# Redesigning a Minibinder for a Minor Capsid Protein

The starting design is a 68-residue minibinder that lays two helices across the strands and adjoining loops of its target, a minor capsid protein.

Target sequence, possibly a single domain: MSLAARKFVNDLLVNEFPVRYPVAWENAAFTPPADGSIWLKYDYTEVDTVTYGLSRKCKYYVGMVQISVFFSPGTGIDKPRQIANQLAESIVDGTMLDSGTIYESGVVNPVIKSKSGWFIPVRFYVRLD

Starting binder: MSDREALREFGRRFVRELARFLGGGKKSKRRKKSILRAKRELFLNMNDLDDENKEIVREAVEEMVEEL

Co-folded model of the target and the binder:
């Protein structure tokens, strides 16, 4: 189910960005860059299964996708924000996935500080069939 | 924006966005239940945050759900 969302994000990063940022994919070995350069984290959260229609035979799955742009404190914020904005602009409502659609365009959230670094969350939602 | 306020806004946006996506009326018990369940899955994916920061997010999420 989440494979379509992961493929979409991977294809977007390959096709729309000139720089190949390291990506922490779910359940994959990953070490943040030692030099403190920018890296990304992909997270998928299955939110719910929604049933609808008069007979309740129709359903879809709701997923939340977060791409977090990680950077080191003290290295500036302009480039991380540029990346986050470009991600959000590239995630377009109604885009067809292999087995679903993007429901809402990407949303950039405020910077959050964490033990792995500071990051800017970019979040979008998918409706999977 | 302060660090605490950023975390609160992160939690509130999570609820607002998801409530809009799931639809239903303001008082939909199913929608509130789904958001609270999704909050637990969100925290499993937020293992980069320490417990204090997770609690700030949790409080903001629960407050916003009560306002639905």

On helix 1, binder Phe10, Phe14, Leu18 and Phe21 cover a surface that includes target Ile112, Met64, Val47 and Tyr125. Helix 2 follows the target strand from Lys41 to Asp48, and the loop after it reaches target Lys115. All structures and binding effects described here are computed, not measured. Each variant is built on the best design so far, the incumbent, and compared with it.

## 1. F21M/D48L

F21M/D48L leaves computed binding about level. On helix 1, Met21 keeps the ring's contacts with target Val62, Tyr103 and Tyr125 but not Arg127. In the binder loop, Leu48 exchanges a salt bridge to target Lys41 for packing against Lys41 and Phe70. The starting design remains the incumbent.

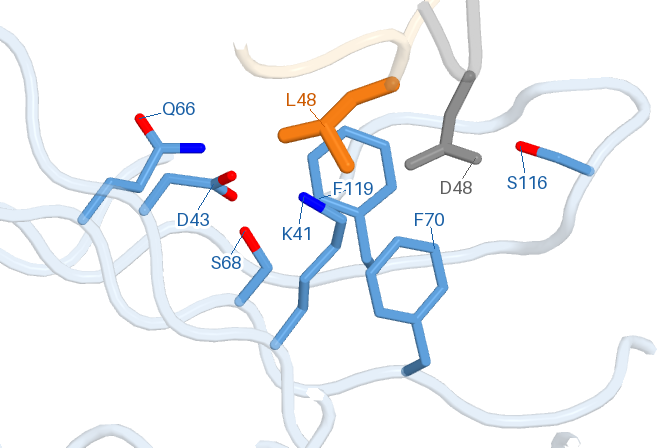
D48L, with the old side chain gray, the new one orange, and target residues including Lys41, Phe70 and Ser116 blue. Dashes in these pictures mark polar contacts in a single prediction; the text follows the consensus of the predictions, so the two can differ.

## 2. D48E

With D48E, computed binding hardly moves. The longer acid still pairs with target Lys41 and reaches Phe70, but gives up hydrogen bonds to Lys115 and Ser116. Gains and losses may cancel, and the change is not kept.

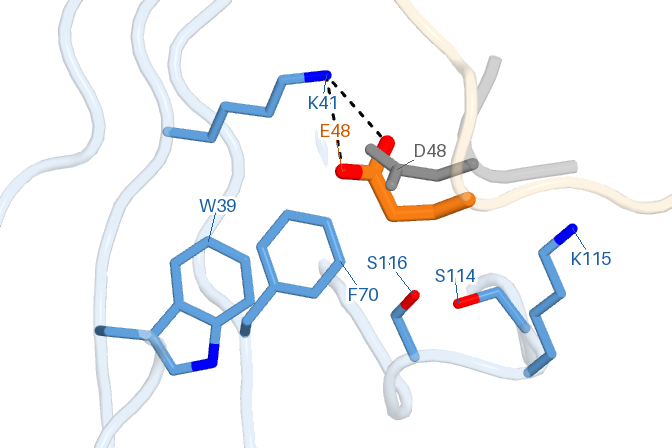
D48E beside target Lys41, Phe70, Lys115 and Ser116.

## 3. L42H

L42H raises computed binding. On helix 2, leucine only grazes target Thr45 and Met64, whereas histidine rests against Thr45 and hydrogen-bonds to it, plausibly a better match for a polar residue. The binder also shifts, its Lys27 pairing with target Asp48 and its Lys39 reaching the backbone of target Glu46, so the benefit may be distributed. This variant becomes the incumbent.

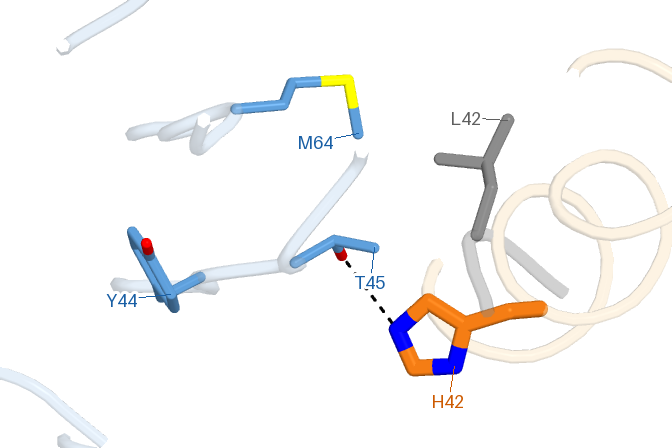
L42H beside target Tyr44, Thr45 and Met64.

## 4. E17L

E17L sends computed binding sharply down. Glu17, on helix 1, forms a salt bridge with target Arg123 and a hydrogen bond with Tyr125. Leucine still touches the tyrosine but can make neither polar interaction, which probably explains the loss. Glutamate stays.

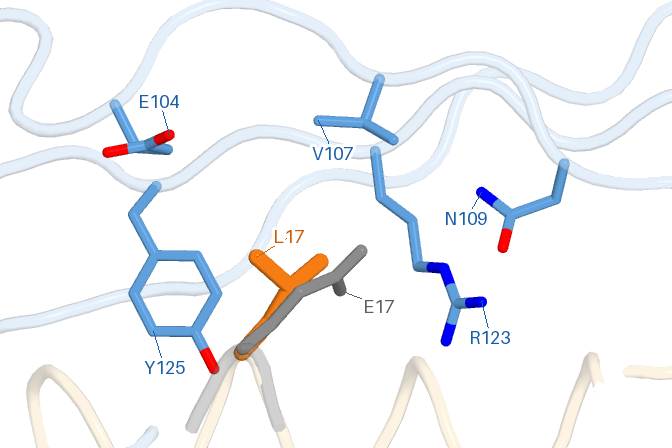
E17L near target Glu104, Arg123 and Tyr125.

## 5. L22M/H42F

With L22M/H42F, computed binding goes down. Binder Met22 lies against target Asp48 just as leucine does. Binder Phe42 meets target Met64 and Gln66 instead of hydrogen-bonding to Thr45. That lost bond is a likely cause, although the two changes cannot be separated. Both are discarded.

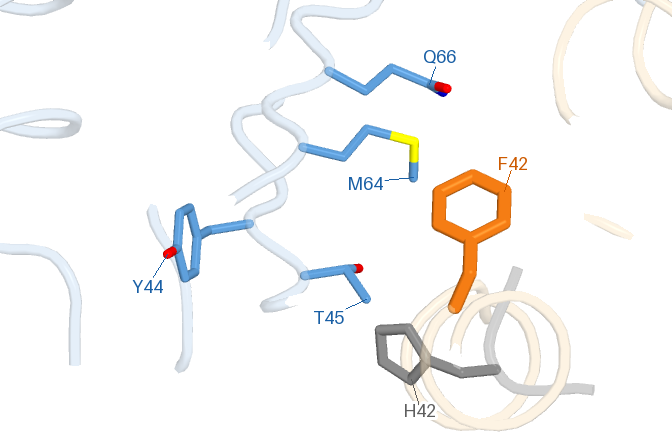
H42F among target Thr45, Met64 and Gln66.

## 6. E17R

E17R lowers computed binding. Arginine finds a salt bridge to target Glu104 and hydrogen bonds to the target backbone, but forfeits the pairing with Arg123 and the hydrogen bond to Tyr125. The new contacts apparently cannot replace an acid beside that positive charge, and the incumbent stands.

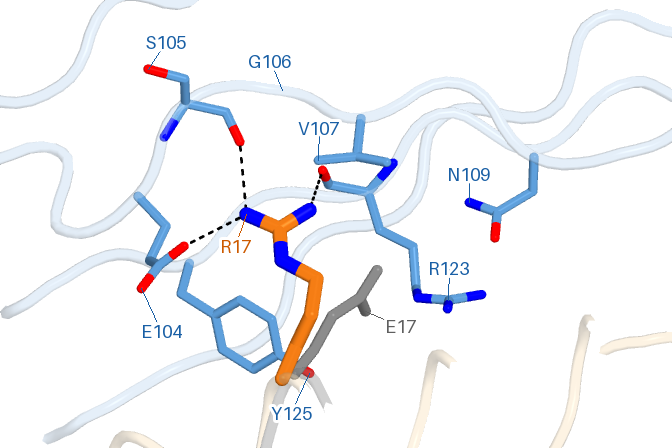
E17R with target Glu104, Ser105, Arg123 and Tyr125.

## 7. R13Y/F14Q

After R13Y/F14Q, computed binding falls steeply. On helix 1, Tyr13 lacks arginine's hydrogen bond to the backbone of target Val108, and Gln14 scarcely reaches target Met64, which phenylalanine covers. Binder Glu17 also loses its salt bridge. Either change could be responsible, and neither is kept.

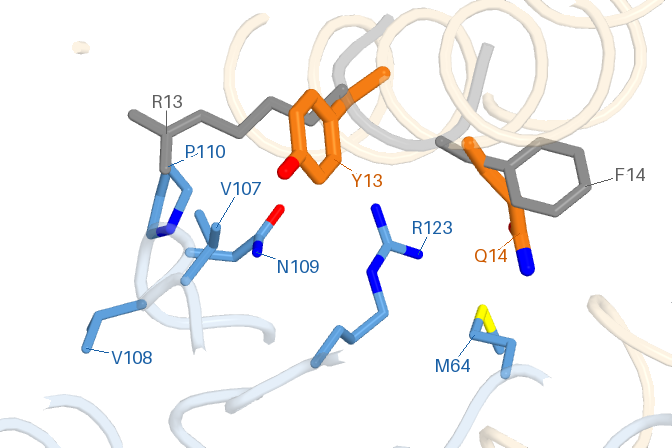
R13Y/F14Q facing target Met64, Val108, Asn109 and Arg123.

## 8. N47E

N47E brings computed binding down. Both side chains hydrogen-bond to target Gln66 from the end of helix 2, but glutamate loses contact with target Phe119 and puts a negative charge near target Asp43. Repulsion may contribute, as may the loss of binder His42's hydrogen bond. Asparagine is retained.

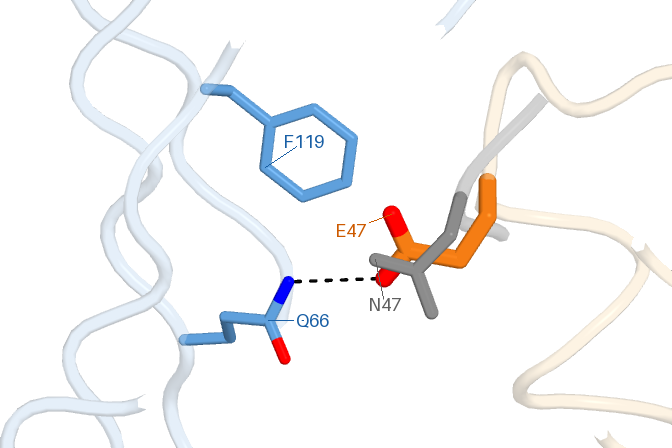
N47E next to target Gln66 and Phe119.

## 9. L22Y/K39H

For L22Y/K39H, computed binding is essentially unchanged. Binder Tyr22 adds a hydrogen bond to the backbone of target Val47, while binder His39 gives up lysine's bond to target Glu46, and binder Lys27 loses its salt bridge. The trade appears even, so the incumbent holds.

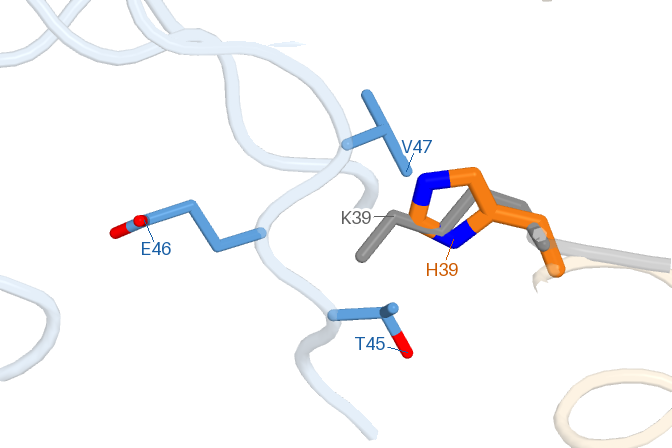
K39H alongside target Thr45, Glu46 and Val47.

## 10. L7W

With L7W, computed binding drops. Tryptophan contacts target Ile112 as leucine does, but binder Met1 leaves target Pro110 and binder Asp3 leaves target Lys113. The bulky ring may displace the start of helix 1. Leucine stays.

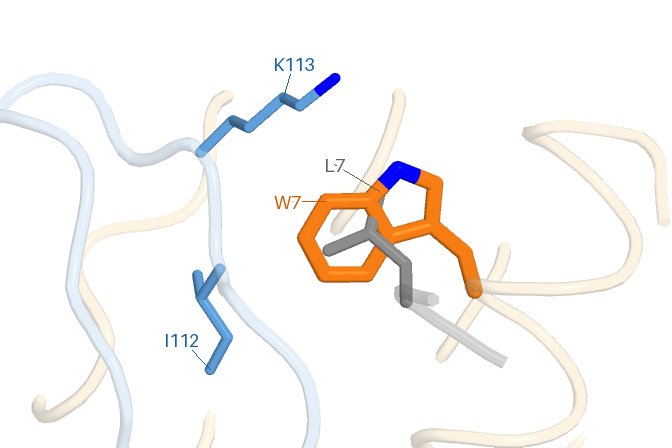
L7W beside target Ile112 and Lys113.

## 11. E17D

E17D holds computed binding about steady and is not adopted. The shorter acid preserves both the salt bridge to target Arg123 and the hydrogen bond to Tyr125. Set beside leucine and arginine, it suggests that negative charge matters more here than length.

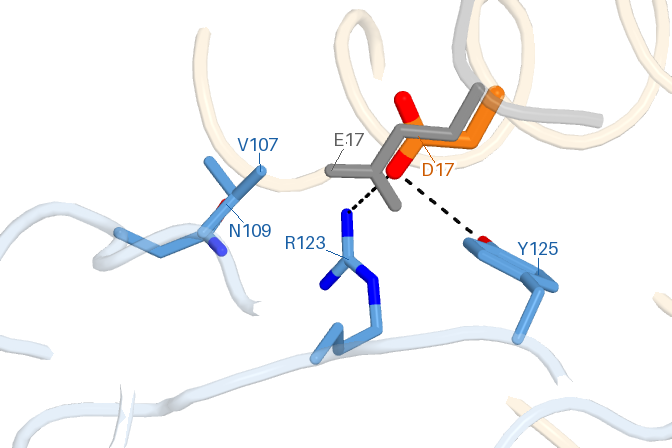
E17D near target Arg123 and Tyr125.

## 12. F43T

F43T reduces computed binding. Phe43, on helix 2, leans on target Arg123, whereas the small threonine finds no lasting partner. The binder shifts, and its Lys27 and Lys39 lose contacts while other residues gain some. The ring, which may help seat the helix, is retained.

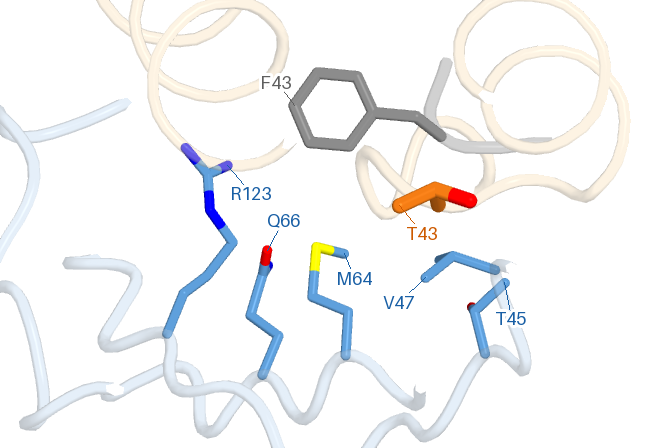
F43T with target Met64, Gln66 and Arg123.

## 13. L18T/G24H

With L18T/G24H, computed binding goes up. On helix 1, Thr18 preserves packing against target Val47 and Tyr125 and hydrogen-bonds to the tyrosine, as binder Glu17 ceases to do. His24, in the binder's connecting loop, only brushes target Tyr60 and Tyr103. Threonine's hydroxyl may help, but neither change is tested alone. Both enter the incumbent.

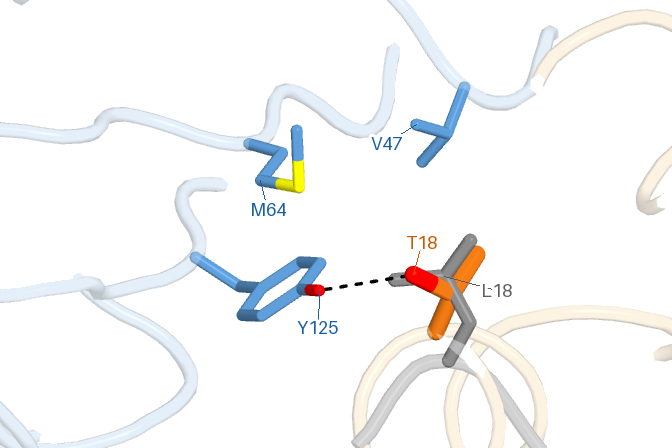
L18T among target Val47, Met64 and Tyr125.

## 14. L49V

L49V drives computed binding far down and is rejected. This loop leucine only skims target residues Ile112 to Lys115, and valine skims just Lys115. Binder Arg13, Phe14 and Thr18 lose some packing farther away, but the local contacts do not explain so large an effect.

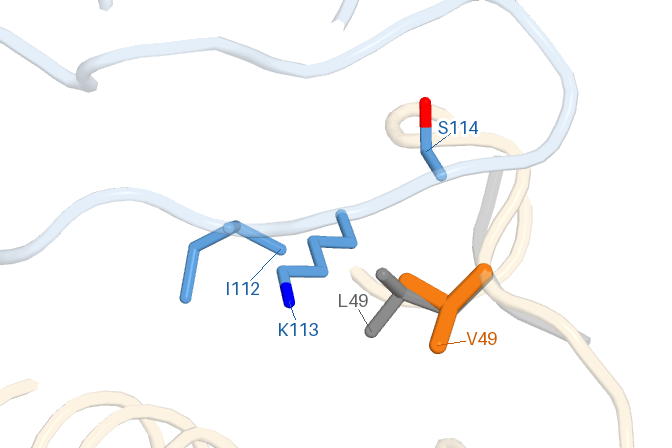
L49V near target Ile112, Lys113 and Ser114.

## 15. D48E

On the present incumbent, D48E makes little difference to computed binding. Binder Asp48 now pairs with target Lys115; glutamate instead lies against target Lys41 and Phe70, its backbone hydrogen-bonding to Ser114 and Ser116. The loop seems to have comparable alternative arrangements, and aspartate stays.

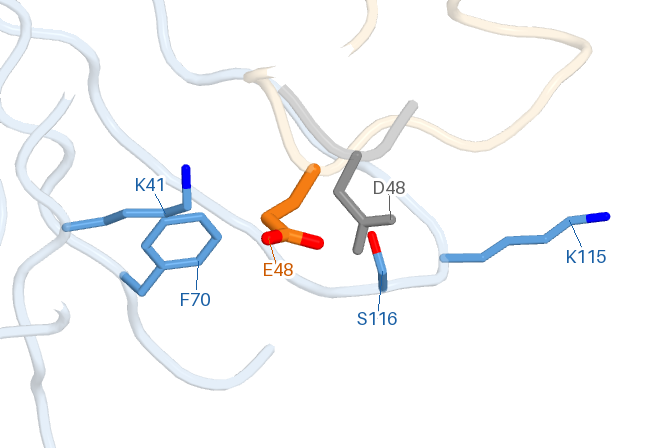
D48E amid target Lys41, Phe70, Lys115 and Ser116.

## 16. D3E/F43M

With D3E/F43M, computed binding goes down markedly. Binder Glu3 maintains the salt bridge to target Lys113, but binder Met43 loses even the light contact phenylalanine now makes with target Met64, Gln66 and Arg123. The binder shifts, as with F43T, again suggesting a seating role for the ring, though D3E may contribute. Neither change is kept.

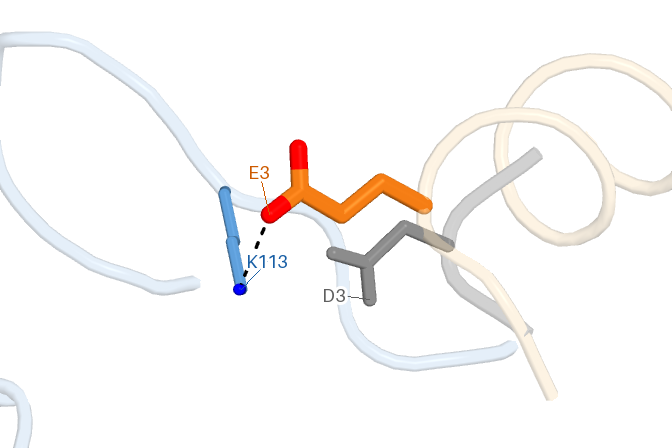
D3E beside target Lys113.

## 17. F10N

F10N lifts computed binding greatly and is kept. On helix 1, phenylalanine packs against target Asn109, Ile112 and Pro121. Asparagine still touches Ile112 and adds hydrogen bonds to target Arg123 and the backbone of Pro110. Its amide, both donor and acceptor, probably satisfies polar groups that a phenyl ring cannot. The gain comes even though binder Glu17 loses its salt bridge to target Arg123.

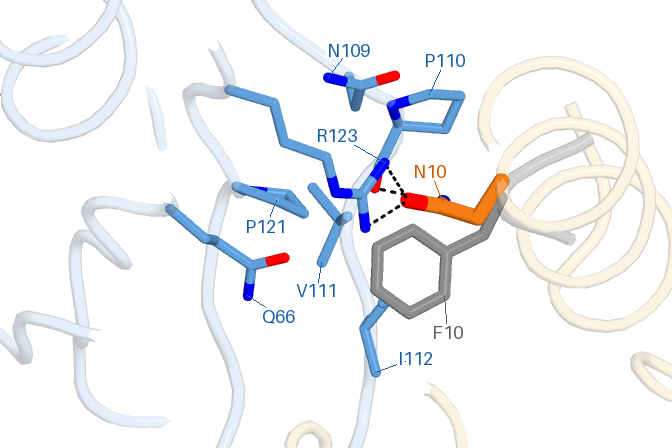
F10N among target Asn109, Pro110, Ile112, Pro121 and Arg123.

## What the target asks of a binder

The best design carries F10N/L18T/G24H/L42H. Its computed binding is far above that of the start, and its interface is predicted with confidence.

Final binder: MSDREALRENGRRFVRETARFLGHGKKSKRRKKSILRAKREHFLNMNDLDDENKEIVREAVEEMVEEL

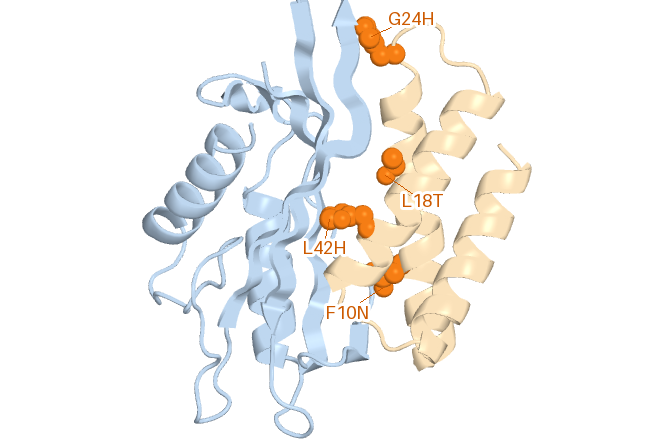
The final complex, with the target pale blue, the binder pale orange, and side chains that differ from the start as orange spheres.

The predictions favor compact hydrogen-bonding side chains at several initially hydrophobic binder positions: Asn10 for target Pro110 and Arg123, His42 for target Thr45, and Thr18, tested only alongside His24, for target Tyr125. They also favor keeping binder Arg13 and Phe14, tested as a pair, against target Val108 and Met64, and keeping binder Phe43 and Leu49 despite their modest contacts. Binder position 17 prefers an acid, at least before Asn10 arrives, while position 48 is tolerant.

In the binder, the predictions argue against a bulky ring at position 7, a negative charge at 47 near target Asp43, loss of the aromatic ring at 43, and shortening leucine to valine at 49.